# Stepwise Mutation of a Nanobody Against a *Klebsiella pneumoniae* Protein-Tyrosine-Phosphatase

The target is a protein-tyrosine-phosphatase from *Klebsiella pneumoniae*; the binder is a nanobody. Residues in both are numbered sequentially along the chains shown.

Target sequence: MFESILVVCTGNICRSPIGERYMRSVLPNKKIDSAGTGALIDHEADAQAKKIAKMNGLSLEGHLGRQLTPAMARQYDLILVMERIHLEQIGRIAPEVRGKTMLFGHWLNQKDIPDPYKKSDEAFAEVYKLIHQAGQQWLNKLGK

Starting binder sequence: EVQLVESGGGLVQAGGSLRLSCVASGITLRNNINAWYRQPPGNERDWVATIYIDMIQYADSVKGRFTVSRDNAKNTLYLQMNSLEPEDTATYYCWDDRYDIWGQGTLVTVSS

Predicted starting complex, target first:
């Protein structure tokens, strides 16, 4: 079915690293990576993102932010983005991949997963919960 | 031979309707991501609609006017285009994600 998934947010330090690592943990045989539409290139995952992920048994260690490019986007079968604004950004950066770009939160009534950057630990916990719930729905739809 | 073939394009008056078809051969469309794109004269190719099983997405410019569907028994993707506007004038292409292939395109011209 799908062999590769790219998870995308803006900075590639808070939301998409969580989405990447969760999906990789449940689909260990697939190529699953992340990127940002305006990435903090070579930055580690945000400290609060690492904390909430670790509390839930998920490691973000080794993550380095990277910038989404058209060449990168073409290498994945499915692109999952955190917000509707990212759909618009993908349409500009790599118009040819828009047809395989979908909201990470599509199965949660097409919900945007909000940016927790520089917000409370509670905001990060809510974002983690949304990513986990959405990721479970994607697993069900991908036919595993 | 793997192939997608679009048909159903033509000249239509503003406010009219057309139904495009995309017949696949050599591949099966079932359970794939399929999409329609269009390329207006002198412009870049734009995304129109995607279908994946029961998930359907539309570009804002066509939402409410266009309907994408797939008949798995006929291995055919459809685009029903209603309330056509001159801005919908373009060559329409179908696409399959799994094989990363495009059809040859079918021209739709909407006159005012």
């Amino acid at each position: 079915m799908f062999e590769s998934i790219l998870v995308v947010c803006t900075g590639n330090i808070c939301r998409s690293p969580i989405g990447e690592r969760y999906m990789r943990s449940v689909l260990p045989n697939k190529k699953i990576d992340s990127a940002g539409t305006g990435a903090l290139i070579d930055h580690e995952a945000d400290a609060q993102a690492k904390k909430i992920a670790k509390m839930n048994g998920l490691s973000l260690e080794g993550h380095l932010g990277r910038q989404l490019t058209p060449a990168m986007a073409r290498q994945y079968d499915l692109i999952l983005v955190m917000e509707r604004i990212h759909l618009e950004q993908i349409g500009r950066i790599a118009p040819e991949v828009r047809g395989k770009t979908m909201l990470f939160g599509h199965w949660l009534n097409q919900k945007d997963i909000p940016d927790p950057y520089k917000k409370s630990d509670e905001a990060f916990a809510e974002v983690y919960k949304l990513i986990h719930q959405a990721g479970q729905q994607w697993l069900n739809k991908l036919g595993k | 031979e793997v192939q997608l073939v679009e048909s159903g394009g033509g000249l239509v008056q503003a406010g009219g309707s057309l139904r495009l078809s995309c017949v696949a051969s050599g591949i099966t469309l079932r359970n794939n991501i399929n999409a329609w794109y269009r390329q207006p004269p002198g412009n870049e190719r734009d995304w129109v609609a995607t279908i994946y099983i029961d998930m359907i997405q539309y570009a804002d410019s066509v939402k409410g006017r266009f309907t994408v569907s797939r008949d798995n028994a006929k291995n055919t993707l459809y685009l029903q285009m209603n309330s056509l506007e001159p801005e919908d004038t373009a060559t329409y292409y179908c696409w399959d994600d799994r094989y990363d292939i495009w059809g040859q395109g079918t021209l739709v011209t909407v006159s005012s």

All structures and binding outcomes below are computed by a predictive model; none has been measured.

## 1. Step 1: I33L, I53M, D97E

This step combines I33L in CDR1, I53M in CDR2 and D97E in CDR3. The triple mutant ranks lower than the parent sequence, which is retained. In the parent, binder I33 packs against F2, K100 and M102 of the target, I53 sits lightly against K141, and D97 packs on K100. L33 keeps F2 and K100 but loses M102, while M53 adds only a light contact with M1. E97 still reaches K100, but now also lies close to the target's D77. Two negative charges so near each other are a plausible cost, although the three changes are not separated here.

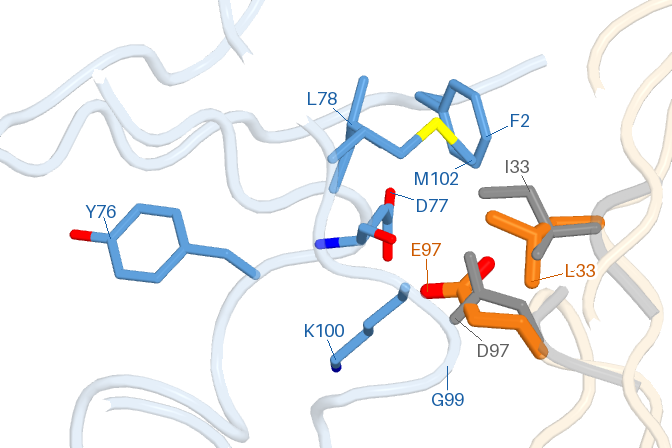
I33L and D97E with target residues F2, Y76, D77, L78, G99, K100 and M102; the old side chains are gray, the new ones orange and the target's residues blue. In every panel, a dashed line is a polar contact in that particular model; the description keeps to bonds found in a majority of the models.

## 2. Step 2: D97F

The mutation D97F replaces the same CDR3 aspartate with phenylalanine. Predicted affinity falls sharply, and the parent sequence stays unchanged. D97 packs on the target's K100 before the change; afterwards the model no longer places the binder with confidence, so there are no new contacts to interpret. A likely reason is that a bulky, nonpolar ring is poorly suited to a spot beside the charged residues K100 and D77.

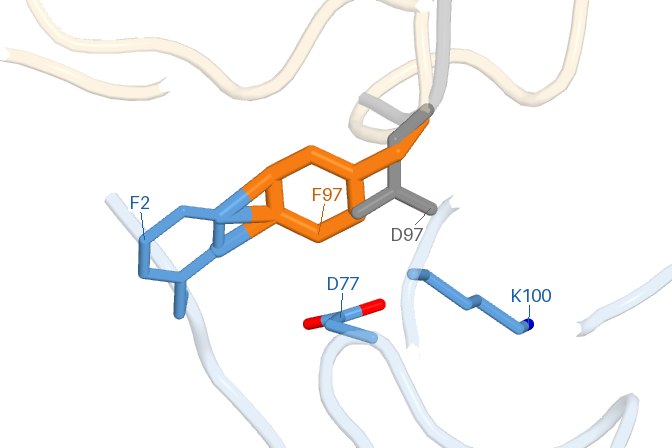
D97F with target residues F2, D77 and K100.

## 3. Step 3: I33R, Y52L, R98S

Three mutations are made together: I33R in CDR1, Y52L in CDR2 and R98S in CDR3. The result ranks far lower, and none of them is kept. In the parent sequence, I33 packs on F2, K100 and M102, Y52 packs on F2 and M102, and the binder's R98 only grazes M1. The mutant has no reliably predicted binding position. Placing a positively charged arginine at position 33, next to the target's K100 and its nonpolar neighbors, probably contributes, but the step cannot apportion the loss among the three changes.

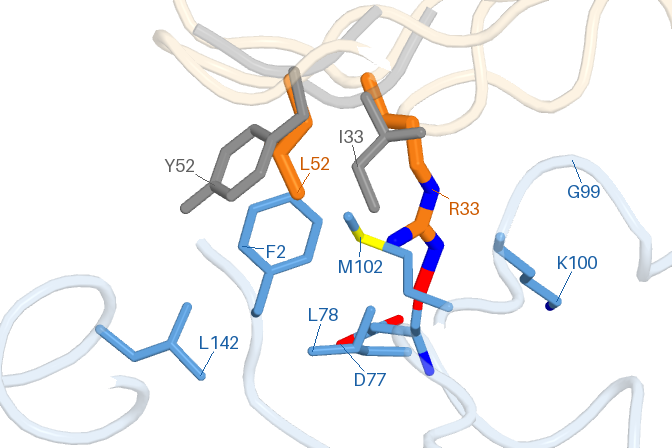
I33R and Y52L with target residues F2, D77, L78, G99, K100, M102 and L142.

## 4. Step 4: Q57I

Q57I exchanges a polar CDR2 side chain for a nonpolar one of moderate size. Predicted affinity is essentially unchanged, and the parent sequence is kept. The Q57 side chain hydrogen-bonds to the backbone of T101 on the target. I57 cannot make that bond, and instead lies loosely against R98, T101, M102 and H106 of the target. These light contacts may offset the lost hydrogen bond, since isoleucine can pack but has no polar group to offer.

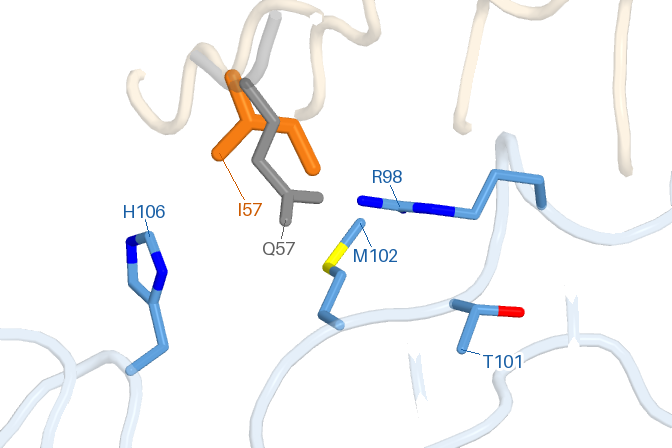
Q57I with target residues R98, T101, M102 and H106.

## 5. Step 5: Y52P

Y52P puts proline in place of a CDR2 tyrosine. The mutant ranks far below the parent sequence and is not carried forward. Y52 packs on F2 and M102 of the target, a largely nonpolar patch. With P52, the predicted binding position becomes unreliable, so what replaces those contacts is unknown. The simplest inference is that the small proline ring cannot supply the broad aromatic surface that tyrosine lays against this patch.

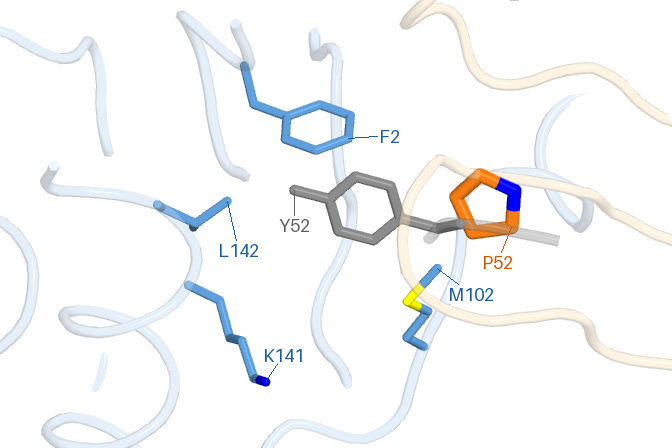
Y52P with target residues F2, M102, K141 and L142.

## 6. Step 6: Y52F

At the same CDR2 position, Y52F keeps the aromatic ring and removes only its hydroxyl group. Predicted affinity rises, and F52 becomes part of the parent sequence. The tyrosine packs on F2 and M102; the phenylalanine holds both and also packs on W138 and L142 of the target. All four are nonpolar or aromatic neighbors, so a fully nonpolar ring plausibly suits this surface better than one carrying a polar hydroxyl.

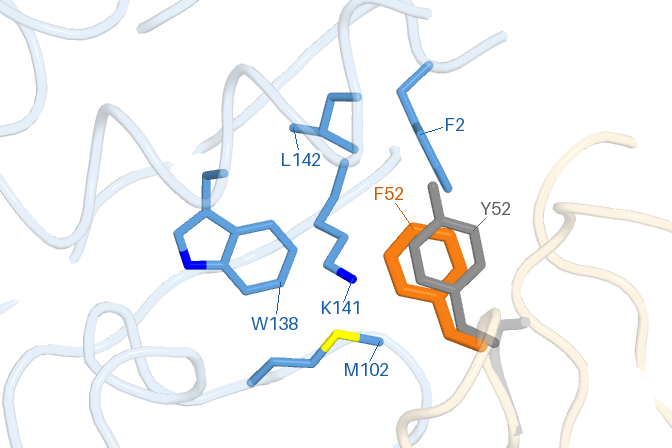
Y52F with target residues F2, M102, W138, K141 and L142.

## 7. Step 7: D97N

D97N removes the negative charge from CDR3 position 97 with little change in size. The mutant ranks about level with the parent sequence, which remains the reference. D97 packs on the target's K100. N97 keeps that contact, and its side chain adds a hydrogen bond to the backbone of D77. The new bond may be balanced by the loss of a negative charge beside the positively charged K100, which would fit an outcome without a clear gain.

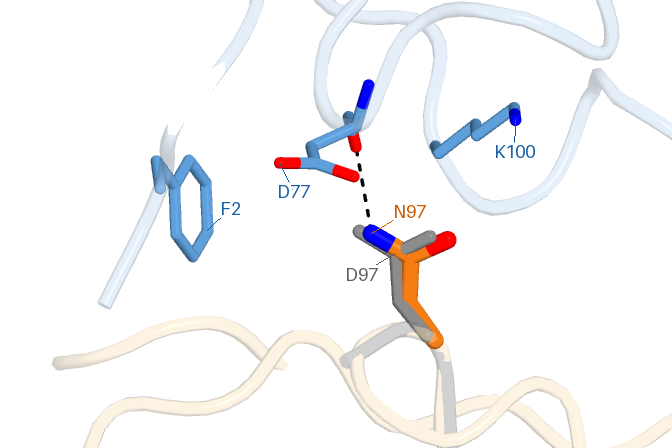
D97N with target residues F2, D77 and K100.

## 8. Step 8: I33N, I53S, R98F

This step joins I33N in CDR1, I53S in CDR2 and R98F in CDR3. Predicted affinity drops by a large margin, and the parent sequence is retained. There, I33 packs on F2, K100 and M102, while I53 and the binder's R98 make only slight contacts, with K141 and M1 respectively. The mutant's placement on the target is not predicted with confidence. Polar asparagine is a poor match for the nonpolar side of the I33 site, which may be one cause, but the three mutations are tested only as a set.

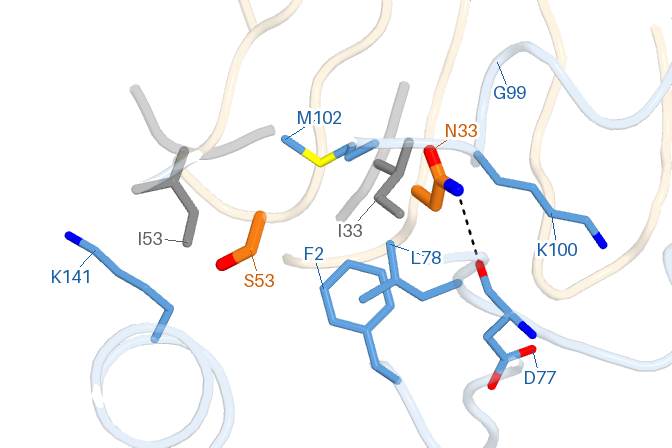
I33N and I53S with target residues F2, D77, L78, G99, K100, M102 and K141.

## 9. Step 9: D54G

D54G strips the side chain from a CDR2 aspartate. The mutant ranks about the same as the parent sequence, and D54 is kept. D54 packs on W107 and forms a salt bridge with K141 of the target. G54 loses the salt bridge and retains only a light touch on W107, while neighboring F52 gives up its contact with W138. These losses would suggest a weaker binder, so the contacts do not explain the level result.

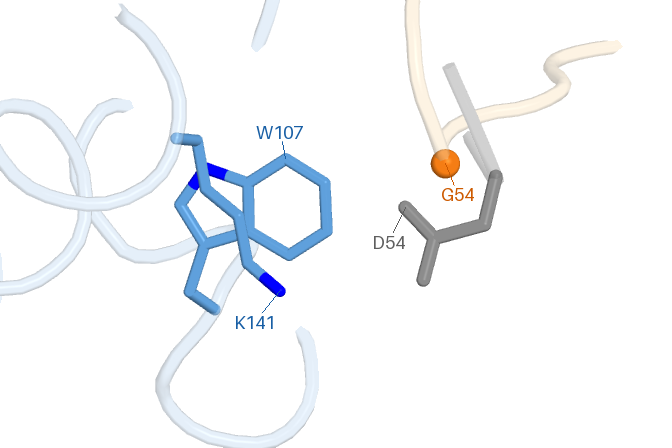
D54G with target residues W107 and K141.

## 10. Step 10: D54N

D54N keeps nearly the size of the aspartate but removes its charge. Again there is no real change in predicted affinity, and the parent sequence stands. The salt bridge from D54 to the target's K141 disappears, and packing on W107 shrinks to a slight contact. One inference is that the salt bridge adds little to the predicted ranking in this setting, as removing the charge alone is tolerated.

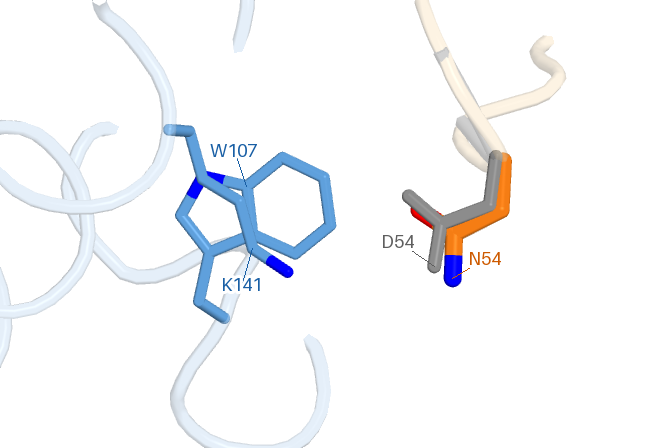
D54N with target residues W107 and K141.

## 11. Step 11: M55L

M55L trades one nonpolar CDR2 side chain for another. The mutant ranks higher, and L55 joins F52 in the parent sequence. M55 packs on M102, H106 and W107 of the target; L55 keeps all three and adds W138. Elsewhere, F52 loses its contact with L142. The added nonpolar contact with W138 is a reasonable explanation for the gain, and evidently the loss at F52 does not cancel it.

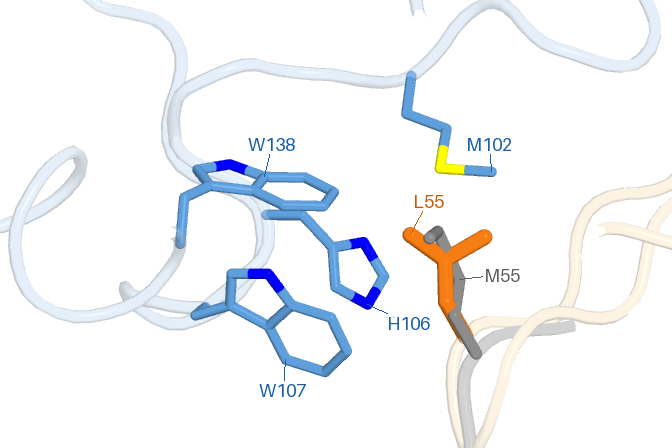
M55L with target residues M102, H106, W107 and W138.

## 12. Step 12: Q57D, D97Y, R98L

Q57D in CDR2 is combined with D97Y and R98L in CDR3. The triple mutant ranks far lower, and the parent sequence is unchanged. Q57's hydrogen bond to the backbone of T101 is replaced by a salt bridge from D57 to the target's R98. D97, which packs on K100 and D77 despite sharing the negative charge of D77, becomes Y97, packing on F2 and D77 without K100. The binder's R98 has only a light contact with M1, and L98 has no steady one. Losing the K100 contact may matter, but the mutations are not separated, and F52 even regains L142.

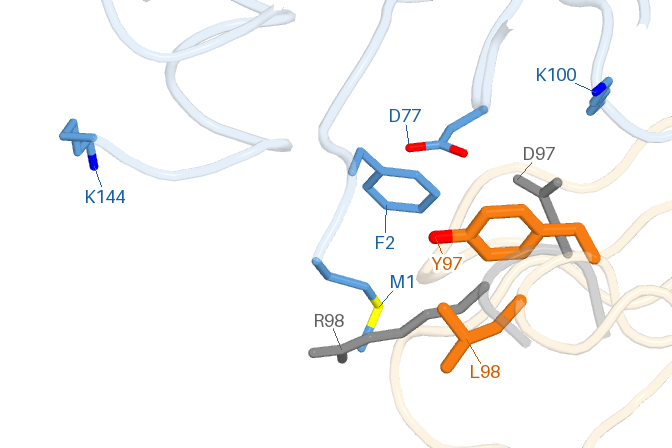
D97Y and R98L with target residues M1, F2, D77, K100 and K144.

## 13. Step 13: I53L

I53L is a conservative change between two nonpolar residues of equal size in CDR2. Predicted affinity holds level, and I53 remains in the parent sequence. Both I53 and L53 pack on the target's K141, and F52 picks up L142 in the mutant. The similar size and polarity of the two side chains plausibly account for the flat outcome; the extra F52 contact brings no visible benefit.

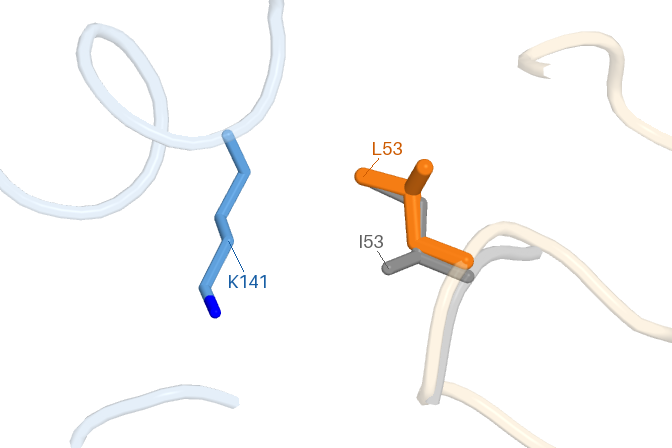
I53L with target residue K141.

## 14. Step 14: I33V, F52L, D54R

The mutations here are I33V in CDR1 with F52L and D54R in CDR2. Together they make the design rank far lower, and all three are dropped. In the parent sequence, I33 packs on F2, K100 and M102; F52 packs on F2, M102 and W138; and D54 packs on W107 and pairs with K141. The mutant has no dependable predicted pose. D54R places a positive charge where the target presents the positive K141, a likely source of repulsion, though the shares of V33 and L52 remain unknown.

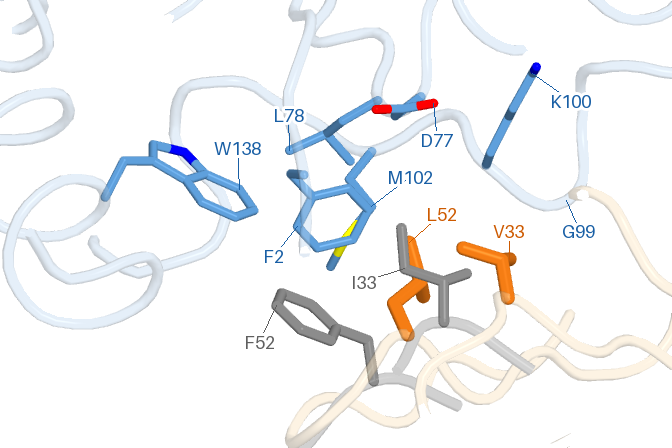
F52L and I33V with target residues F2, D77, L78, G99, K100, M102 and W138.

## 15. Step 15: T50V

T50V replaces a CDR2 threonine with a valine of nearly the same size but no hydroxyl. Predicted affinity falls steeply, and T50 is retained. The threonine side chain hydrogen-bonds to the backbone of G99 on the target and packs on that residue. V50 only grazes G99 and M102. Q57 gains a hydrogen bond to the target's R98, which does not rescue the design. Because size barely changes, the lost hydrogen bond is the most likely reason.

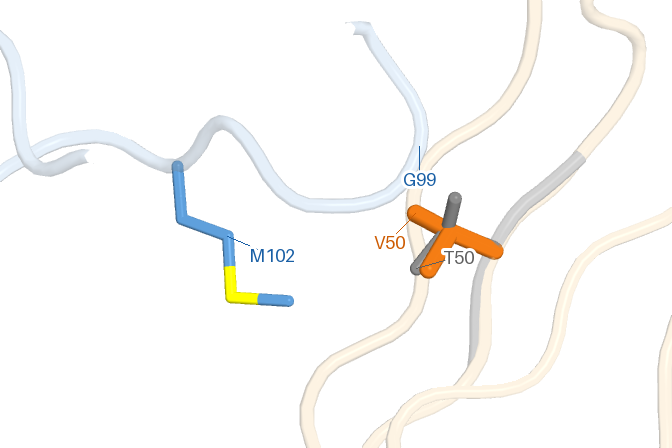
T50V with target residues G99 and M102.

## 16. Step 16: D54E, D97Q, Y99R

D54E in CDR2 is paired with D97Q and Y99R in CDR3. The combination ranks higher, and all three mutations enter the parent sequence. E54 preserves the packing on W107 and the salt bridge with K141. Q97 still packs on D77 and K100 of the target, and its side chain now hydrogen-bonds to both the backbone and the side chain of D77. Position 99 has no steady target contact before or after. F52 also gains L142, and I53 gains W107. Exchanging a negative charge near D77 for a neutral, polar group is a plausible help, but no single mutation can claim the gain.

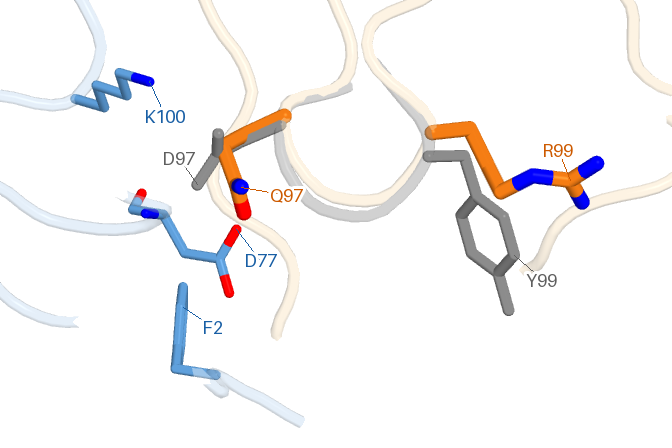
D97Q and Y99R with target residues F2, D77 and K100.

## 17. Step 17: A35I

A35I enlarges a small CDR1 residue. The mutant ranks lower than the parent sequence, and A35 is kept. A35 only brushes G99 of the target, whereas I35 packs on it. Q97 gains a hydrogen bond to K100, and the binder's R98 packs on D77. Against this, W95 loses its packing on G99 and K100, and I53 loses W107. The larger side chain may crowd out the W95 contacts, making the local gain a poor trade.

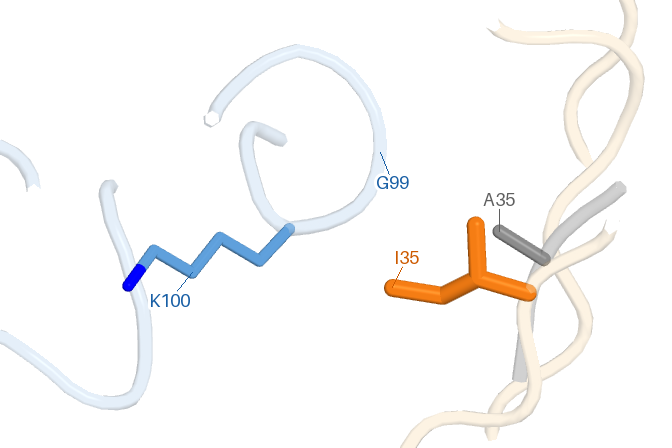
A35I with target residues G99 and K100.

## What This Target Wants From a Binder

The best design overall is the one from step 16, carrying Y52F, M55L, D54E, D97Q and Y99R. It ranks far above the starting sequence, with a confidently predicted interface.

Final binder sequence: EVQLVESGGGLVQAGGSLRLSCVASGITLRNNINAWYRQPPGNERDWVATIFIELIQYADSVKGRFTVSRDNAKNTLYLQMNSLEPEDTATYYCWDQRRDIWGQGTLVTVSS

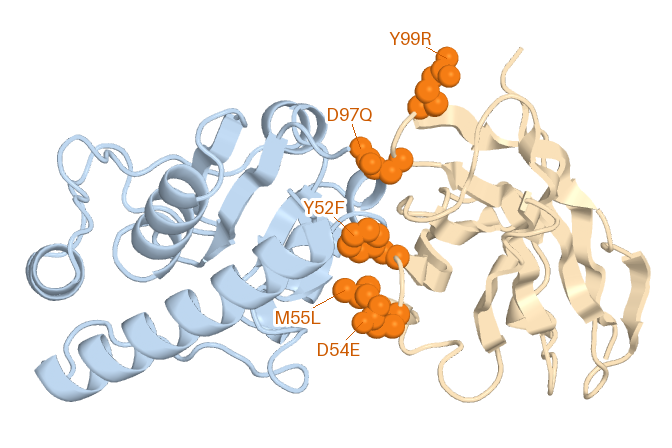
The whole final complex, with the target pale blue, the binder pale orange and the side chains that differ from the start shown as orange spheres.

The predictions favor a nonpolar CDR2 surface against F2, M102, W107, W138 and L142 of the target. Position 52 favors a phenylalanine ring: tyrosine ranks lower, proline far lower, and leucine appears only in combinations that fail. Position 55 favors leucine over methionine. At position 53, isoleucine and leucine are interchangeable.

Position 50 calls for a side chain that can hydrogen-bond to the backbone of G99, as threonine does and valine cannot. Position 33 holds isoleucine in the best design; every substitution there coincides with a lower rank, but always alongside other mutations, so its own weight is uncertain. Position 35 favors a small residue, which leaves W95 in contact with G99 and K100.

Near D77 and K100, position 97 tolerates compact polar side chains. Asparagine matches aspartate, and glutamine occurs in the best design. Phenylalanine is strongly disfavored, and tyrosine appears only in a failing combination. Position 54 is permissive: glycine and asparagine match aspartate, and glutamate is part of a successful set. Arginine there, facing K141, is a doubtful choice, though untested alone. Position 57 accepts isoleucine in place of glutamine, so its hydrogen bond to T101 seems dispensable in the predictions.

The computed results therefore favor keeping the aromatic and nonpolar CDR2 contacts, preserving the T50 hydrogen bond, and avoiding bulk at position 35 or an aromatic ring at position 97.